The target is a response regulatory domain-containing protein.

Target sequence: MTTRDRTDGRAGILLVDDMEDNLVALEAVLASLDEPLIRARSGEEAMKALLRQRFAVVLLDVRMPGMDGFETAAHIKRLDQTKDVPIIFLTGTDADAGYAFRGYATGAADYVTKPFDPWVLRAKVSVFLELHRTTRRLETLLTSRREHADQVDARLAALEKQLTQPAPDLPEVLVQLRDLRALVTRERGD

Starting binder sequence: MTKEEYFKELVKIFKEALEKNPNLSYESLKEKFTKNPQYFGPLPGETEEEAKERMEKVFEEIEKD

The predicted pose of the binder on its target:
């Protein structure tokens, strides 16, 4: 059983800031999005959270003691299981944002400067929520198609085995063929 | 976003924070954010003192409800 055995129908938003009052403010701004909000008080806490569950997006304060936001983003990008999570930097100046893009632009990072407009922050986060939802739907569809193909393969193997027997049970072969045909037709009707 | 829209949005934001976090107090948030507006100031054209005054007014508006 993995640590992520519940459904992932809800997207998580990871909020990374060393100051509790900033996290409270972010939670208030983002509450209307109706998605789980997970707090991390450091880059280390953020990495632990990212290893435990999937997130649609990470809001990452640049200025933190010890491991700052840029260092935290670098760690995220080094690991296969975390490198694709979108990061929105919360920066104090446009110069910080430009520096972040030069260093991490390949990861499709975005930024919001302080003081930030709550409507802009919600809009940026909503884009990544929708991207995450679309990605999860596509993964579900691909998994369903793989399972369907495996079912078809298993039924074909069973038919082959029966037909290679010395005295095949032709009525059962016909039933299995009809079931296989129904299985293939149902996928096409989807 | 206009200054009036921003003010109204801040009132909404902090009201919701107080509702959702019963361990937080109005007095504690008011003191912290009027002393240091953090994410919410100063806006372009605001002094640091004007941002603090604006935050104080935000919390006064919250208290009216």
């Amino acid at each position: 059983m993995t640590t992520r055995d519940r459904t992932d129908g809800r997207a998580g938003i990871l909020l990374v800031d060393d100051m509790e009052d900033n996290l409270v403010a972010l939670e208030a701004v983002l509450a209307s999005l109706d998605e789980p909000l997970i707090r991390a008080r450091s880059g280390e806490e953020a990495m632990k959270a990212l290893l435990r569950q999937r997130f649609a997006v990470v809001l990452l304060d640049v200025r933190m003691p010890g491991m700052d936001g840029f260092e935290t983003a670098a760690h995220i990008k080094r690991l296969d299981q975390t490198k694709d999570v979108p990061i929105i930097f919360l920066t104090g100046t446009d110069a910080d944002a430009g520096y972040a893009f030069r260093g991490y632009a390949t990861g499709a990072a975005d930024y919001v400067t302080k003081p930030f407009d709550p409507w802009v922050l919600r809009a940026k986060v909503s884009v990544f929520l929708e991207l995450h939802r679309t990605t999860r739907r596509l993964e579900t569809l691909l998994t369903s198609r793989r399972e369907h193909a495996d079912q078809v393969d298993a039924r074909l193997a069973a038919l082959e085995k029966q037909l290679t027997q010395p005295a095949p049970d032709l009525p059962e072969v016909l039933v299995q063929l009809r079931d296989l045909r129904a299985l293939v037709t149902r996928e096409r009707g989807d | 976003m206009t200054k009036e829209e921003y003010f109204k949005e801040l009132v909404k934001i902090f009201k919701e924070a107080l509702e959702k976090n019963p361990n937080l107090s109005y007095e504690s948030l008011k003191e912290k954010f009027t002393k240091n507006p953090q994410y919410f100031g100063p806006l372009p054209g605001e002094t640091e003192e004007e941002a603090k005054e604006r935050m104080e007014k935000v919390f006064e508006e919250i208290e009216k409800d």

Every structure and every verdict on binding here comes from a computed prediction, and none from a measurement.

## Mutant 1: P44E

Is P44E predicted to undermine the starting binder's prospects against the target?

Result: No, it keeps pace. The replacement exchanges a rigid proline in a binder loop for a flexible, negatively charged glutamate. Neither version can be placed on the target with confidence, so there are no reliable contacts to compare. The starting binder remains the best design so far.

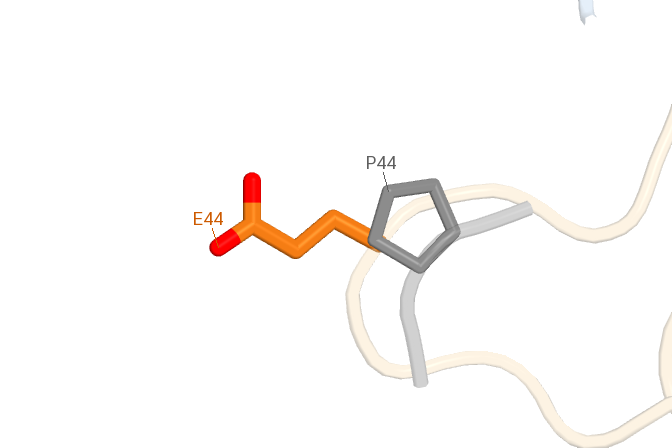
P44E, with the old side chain in gray and the new one in orange; target residues are blue in the close-ups, but none is near enough to appear here. Here and below, any dashes link polar atoms that lie close in one sampled model; some don't hold up in repeat predictions, and the text doesn't count them.

## Mutant 2: Y39L

Can I order Y39L without worrying about losing binding?

Result: Yes, predicted binding should hold steady. Leucine keeps this binder loop position hydrophobic but gives up tyrosine's ring and hydroxyl. With the binder's placement uncertain both before and after, the tie says little about what the target prefers here. The replacement is not kept.

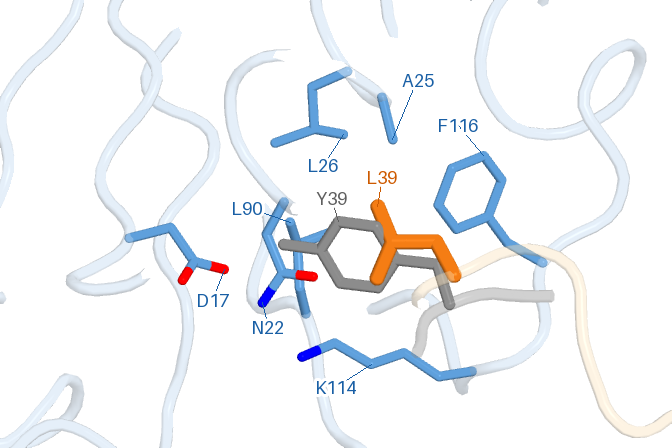
Y39L, shown with target residues including D17, N22, L26 and F116.

## Mutant 3: L43V

Is L43V likely to strengthen binding?

Result: No, it is predicted to be about neutral. Valine shortens a hydrophobic side chain in the same binder loop. The binder still finds no definite place on the target, and the starting sequence stays.

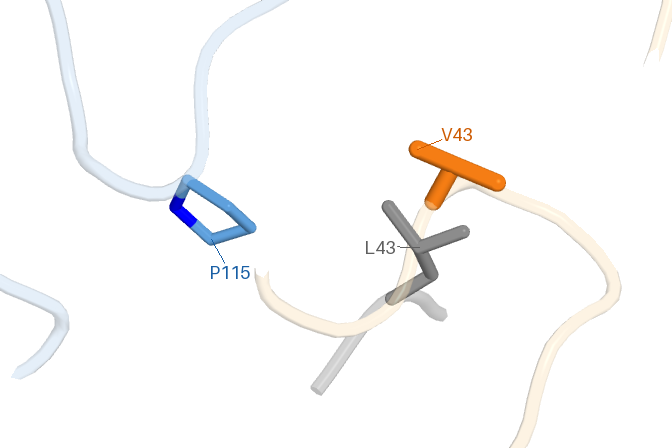
L43V, shown with target P115.

## Mutant 4: I13Q/Q38E/Y39R

Does I13Q/Q38E/Y39R undermine the best design so far?

Result: Yes, it is predicted to bind less well. The mutant puts a polar side chain in place of a hydrophobic one on the binder's first helix and adds opposite charges side by side in the loop. Its position on the target is no more certain than before, so contacts cannot explain the decline, and no single replacement can be blamed. All three are dropped.

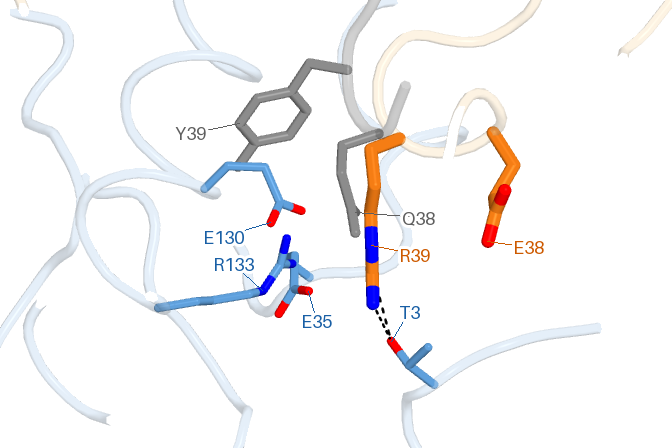
Y39R and Q38E, with the old binder laid onto the new pose near target T3, E35, E130 and R133.

## Mutant 5: I13L

Can I order I13L without worrying about losing binding?

Result: No, predicted binding drops. Leucine matches isoleucine in size and is similarly hydrophobic, but branches farther from the backbone. Both replacements tried at this first-helix position come with a decline, which hints that isoleucine's shape matters, though there is no dependable interface to show why. The binder keeps I13.

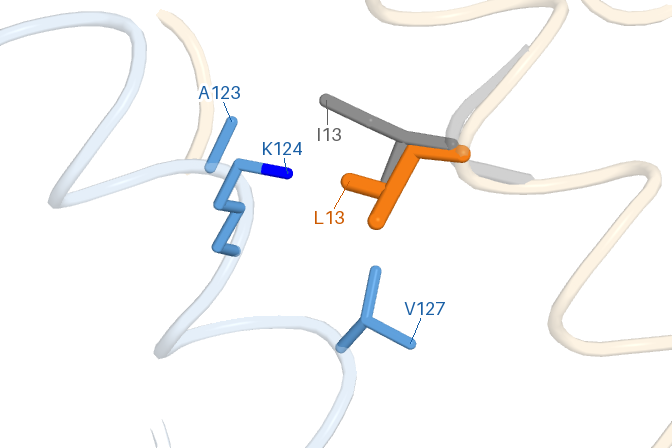
I13L, with the old binder laid onto the new pose near target A123, K124 and V127.

## Mutant 6: K32H

Is K32H likely to strengthen binding?

Result: Yes, the predicted gain is large. The binder now settles into a definite position on the target. H32, on its second helix, rests against target M19 and D21 and forms a hydrogen bond with target N22.

Lysine is long and flexible, while histidine offers a compact ring that can both lie against a surface and make hydrogen bonds. That combination plausibly suits this partly polar patch at the start of a target helix. K32H becomes the best design so far.

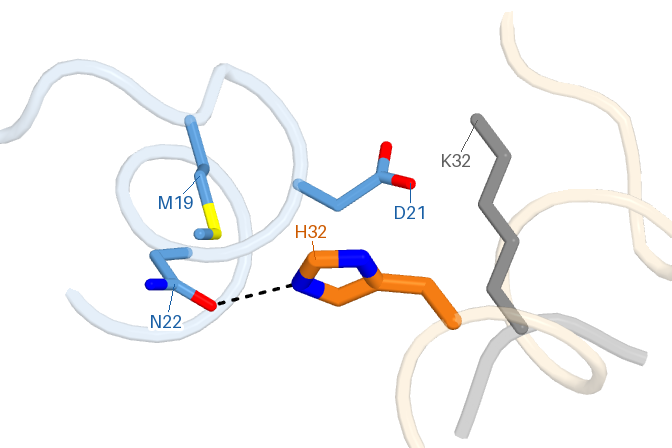
K32H, shown with target M19, D21 and N22.

## Mutant 7: Y39I

Does Y39I undermine what the K32H design already does well against the target?

Result: Yes, it is predicted to undermine it severely. In the K32H design, binder Y39 reaches from its loop to form a hydrogen bond with target D17 and nestles against target N22, L26, L90 and F116. Its backbone also makes a hydrogen bond with the backbone of F116. With isoleucine, the binder can no longer be placed reliably.

Tyrosine seems to serve as an anchor, its ring meeting hydrophobic side chains and its hydroxyl suiting the aspartate. The earlier tie for Y39L presumably arose because there was no settled interface to lose. Y39 stays.

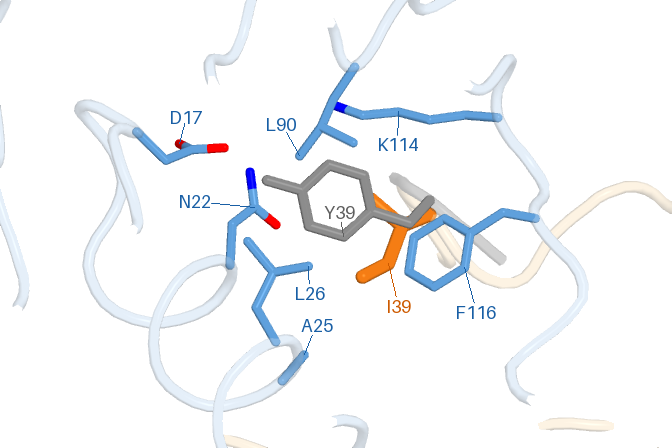
Y39I, shown with target residues including D17, L26, L90 and F116.

## Mutant 8: N23R/F33M/F40L

Can I order N23R/F33M/F40L without worrying about losing binding?

Result: Yes, predicted binding should improve. Binder N23, in a loop, had no lasting contact with the target, whereas the longer, positive R23 forms a salt bridge with target E27. On the second helix, F33 lay against target D21 and A25, and M33 lies against V24 and A25. In the loop that follows, F40 touched target A25, V29 and F116, while the smaller L40 retains only A25.

The binder also shifts, rearranging the contacts of its first helix. Binder I13 leaves target A28 and gains R122, binder F14 moves from target A25 to A28, and binder E16 gains a salt bridge with target R122. Binder E9 loses touch with target P118.

Trimming two bulky rings may let the binder sit differently and bring opposite charges together, but no replacement is tested alone, so the credit is shared. All three join K32H in the best design so far.

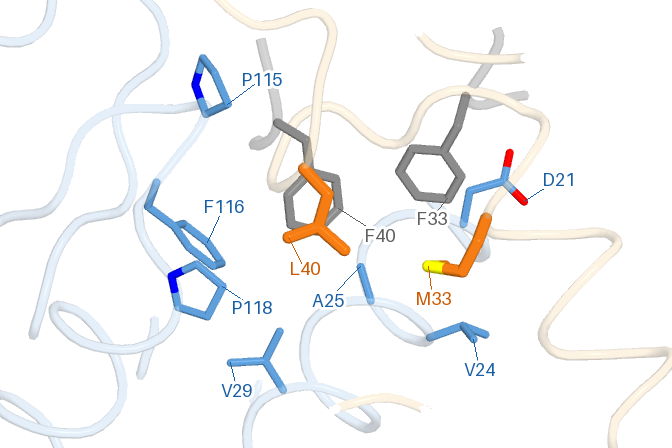
F40L and F33M, shown with target residues including D21, V24, A25, V29 and F116.

## Mutant 9: Y6L/E9D/K12Y

Is Y6L/E9D/K12Y likely to strengthen binding?

Result: No, it is predicted to weaken it greatly. All three positions lie on the binder's first helix. Y6 rested on target P118, and E9 lay against target W119, with a hydrogen bond to it and a salt bridge to target R122. K12 had no consistent partner.

The mutant docks differently: L6 meets target L141 and R145, D9 pairs with R145, and Y12 only brushes target R137. Aspartate keeps the charge but may be too short to bridge W119 and R122, and leucine lacks a flat ring to lay against proline. The causes cannot be separated, and none of the replacements is kept.

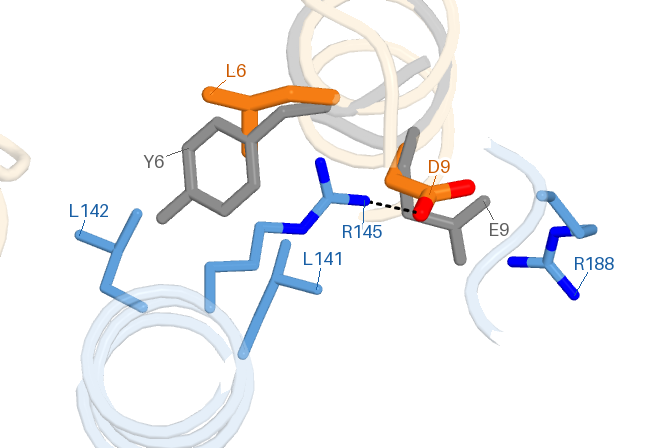
Y6L and E9D, with the old binder laid onto the new pose near target L141, L142, R145 and R188.

## Mutant 10: N21R

Does N21R undermine what the best design so far does well against the target?

Result: Yes, the predicted loss is large. Binder N21 sits in a loop and only grazes target E27. Arginine might seem a natural partner for that glutamate, yet the mutant has no reliable placement at all.

So faint a contact does not explain the loss. Perhaps asparagine helps shape the loop, or a second arginine interferes with binder R23, which already pairs with E27. N21 stays.

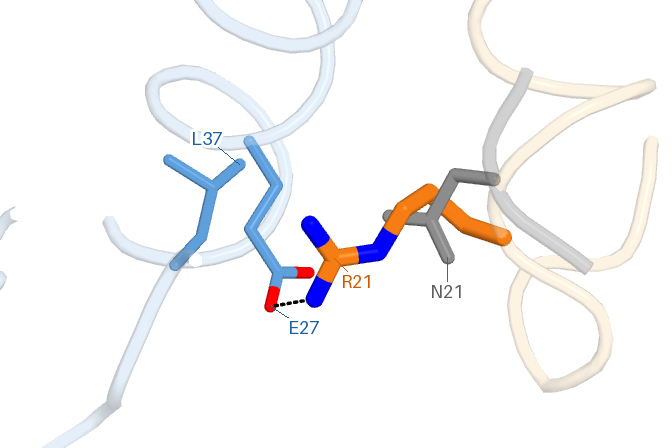
N21R, shown with target E27 and L37.

## Mutant 11: M1E/E16Q/K20V

Can I order M1E/E16Q/K20V without worrying about losing binding?

Result: No, predicted binding drops sharply. Binder M1, at the start of the chain, lay against target D117 and W119. On the first helix, E16 formed a salt bridge with target R122, and K20 formed another with target D34. The mutant no longer has a well-defined position on the target.

Neutral glutamine and valine cannot make those salt bridges, and E1 would bring a negative charge near D117. Poorer charge matching is a reasonable inference, although each replacement's share is unknown. All three are set aside.

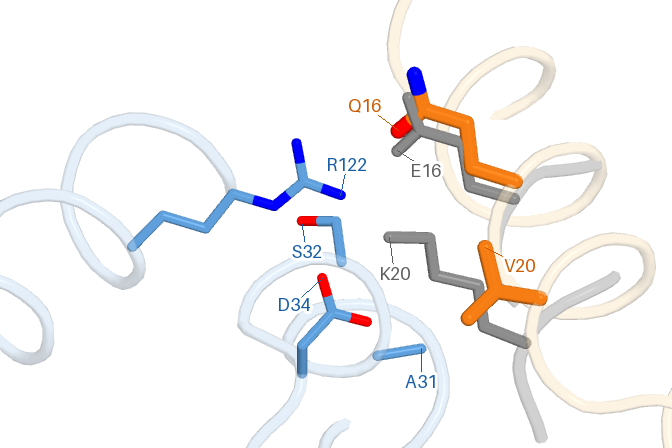
K20V and E16Q, with the mutant laid onto the earlier design's pose near target A31, S32, D34 and R122.

## Mutant 12: G41I

Is G41I likely to strengthen binding?

Result: No, it is predicted to weaken it substantially. Binder G41 follows Y39 and L40 in the loop and makes only glancing contact with target P115. The mutant adopts a different pose, in which I41 has no steady partner on the target.

Glycine needs little room and allows backbone turns that a branched residue resists. Isoleucine may therefore crowd the target or distort the loop that presents Y39. G41 stays.

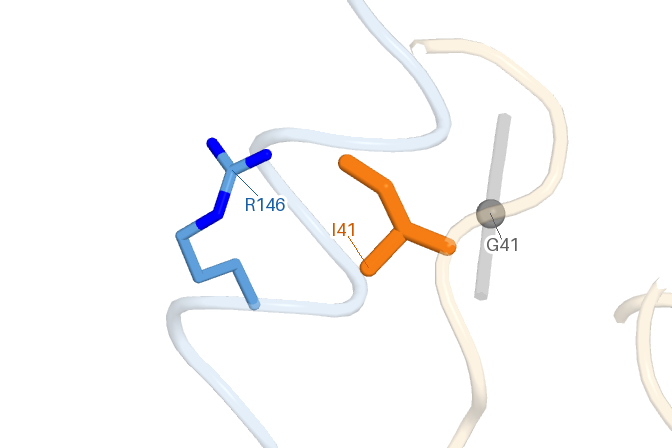
G41I, with the old binder laid onto the new pose near target R146.

## Mutant 13: M1R

Does M1R undermine what the best design so far does well against the target?

Result: No, it is predicted to keep pace. Binder M1 touched both D117 and W119 on the target. R1 stays against D117 and adds a salt bridge to it, but lets go of W119. Nearby, binder E9 loses its salt bridge with target R122.

The gain and the losses appear to cancel, so a new charge pair need not improve the interface as a whole. M1 is retained.

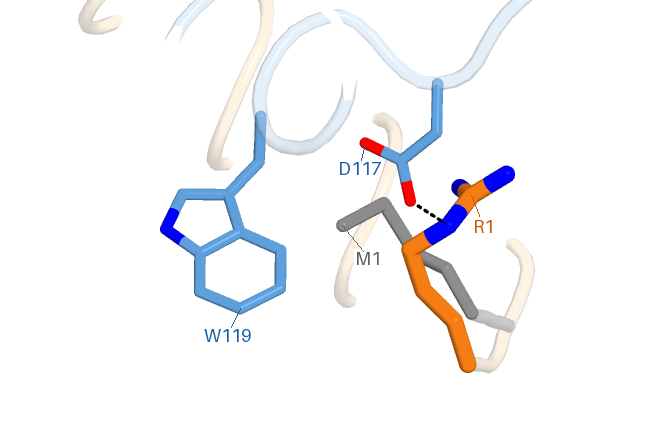
M1R, shown with target D117 and W119.

## Mutant 14: Y39I

Can I order Y39I, now on top of N23R/K32H/F33M/F40L, without worrying about losing binding?

Result: No, predicted binding drops, though less steeply than when this replacement was made before. This time the binder holds its place. I39 keeps the backbone hydrogen bond with target F116, still touches target N22, L26, K114 and F116, and adds A25. It loses tyrosine's hydrogen bond with target D17 and its contact with both D17 and L90.

Elsewhere, binder N36 gains a hydrogen bond with target D21 and binder L24 meets target A28, while binder K35 and P37 lose contact with D21, and P37 also with A25. Isoleucine apparently covers part of the site but lacks the reach and the hydroxyl to engage the target's strand residues D17 and L90. The rest of the interface may now cushion that loss. Y39 stays.

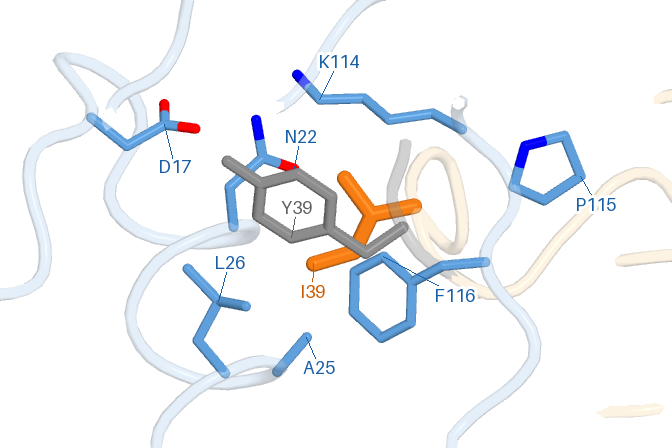
Y39I, shown with target residues including D17, N22, A25, L26, K114 and F116.

## Mutant 15: Q38F

Is Q38F likely to strengthen binding?

Result: No, it is predicted to weaken it greatly. Binder Q38, next to Y39 in the loop, forms hydrogen bonds with target N22 and K114, including a backbone hydrogen bond with N22. F38 makes none of these and merely skims target N22, K114 and P115.

Binder R23 also loses its salt bridge with target E27, and binder K35 and P37 leave target D21, although binder N36 gains a hydrogen bond there. This polar spot seems to need an amide's hydrogen bonds, which a hydrophobic ring cannot supply. Q38 stays.

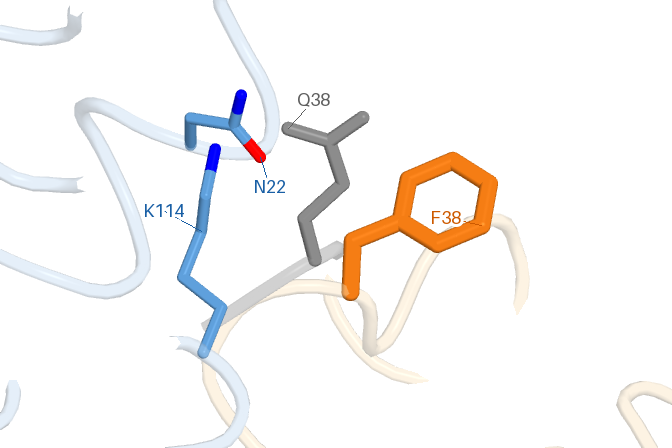
Q38F, shown with target N22 and K114.

## What the predictions favor

The best design overall is mutant 8, which carries N23R/K32H/F33M/F40L. It has a confidently modelled interface and is predicted to bind far better than the starting binder.

Final binder sequence: MTKEEYFKELVKIFKEALEKNPRLSYESLKEHMTKNPQYLGPLPGETEEEAKERMEKVFEEIEKD

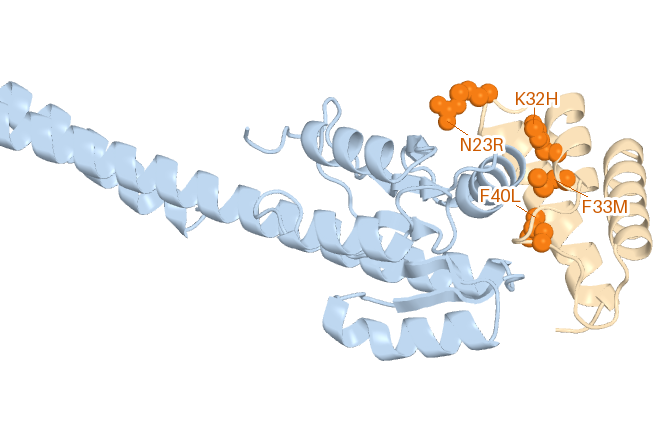
The final complex, with the target in pale blue, the binder in pale orange and the side chains that differ from the start as orange spheres.

The predictions favor a binder loop with tyrosine at 39, lying against target L26, L90 and F116 and forming a hydrogen bond with D17. Beside it, they favor glutamine at 38 for hydrogen bonds with target N22 and K114, and glycine at 41. Histidine at binder position 32 is the one replacement shown to help on its own. In the final model it rests against target E20, D21 and V24, with a hydrogen bond to D21.

Hydrophobic binder side chains cover the target helix that bears V24, A25, A28 and V29: I13, F14 and A17 from the first helix, together with M33, P37 and L40. Around them, the models pair binder E9 and E16 with target R122, binder K20 with target D34, and binder R23 with target E27, while binder Y6 rests on target P118. Support for these positions comes mostly from modelled contacts and combined mutants. Binder position 1 accepts methionine or arginine.

The predictions argue against isoleucine at binder positions 39 and 41, phenylalanine at 38 and arginine at 21, and against combinations that shorten or neutralize the first helix's charged contacts.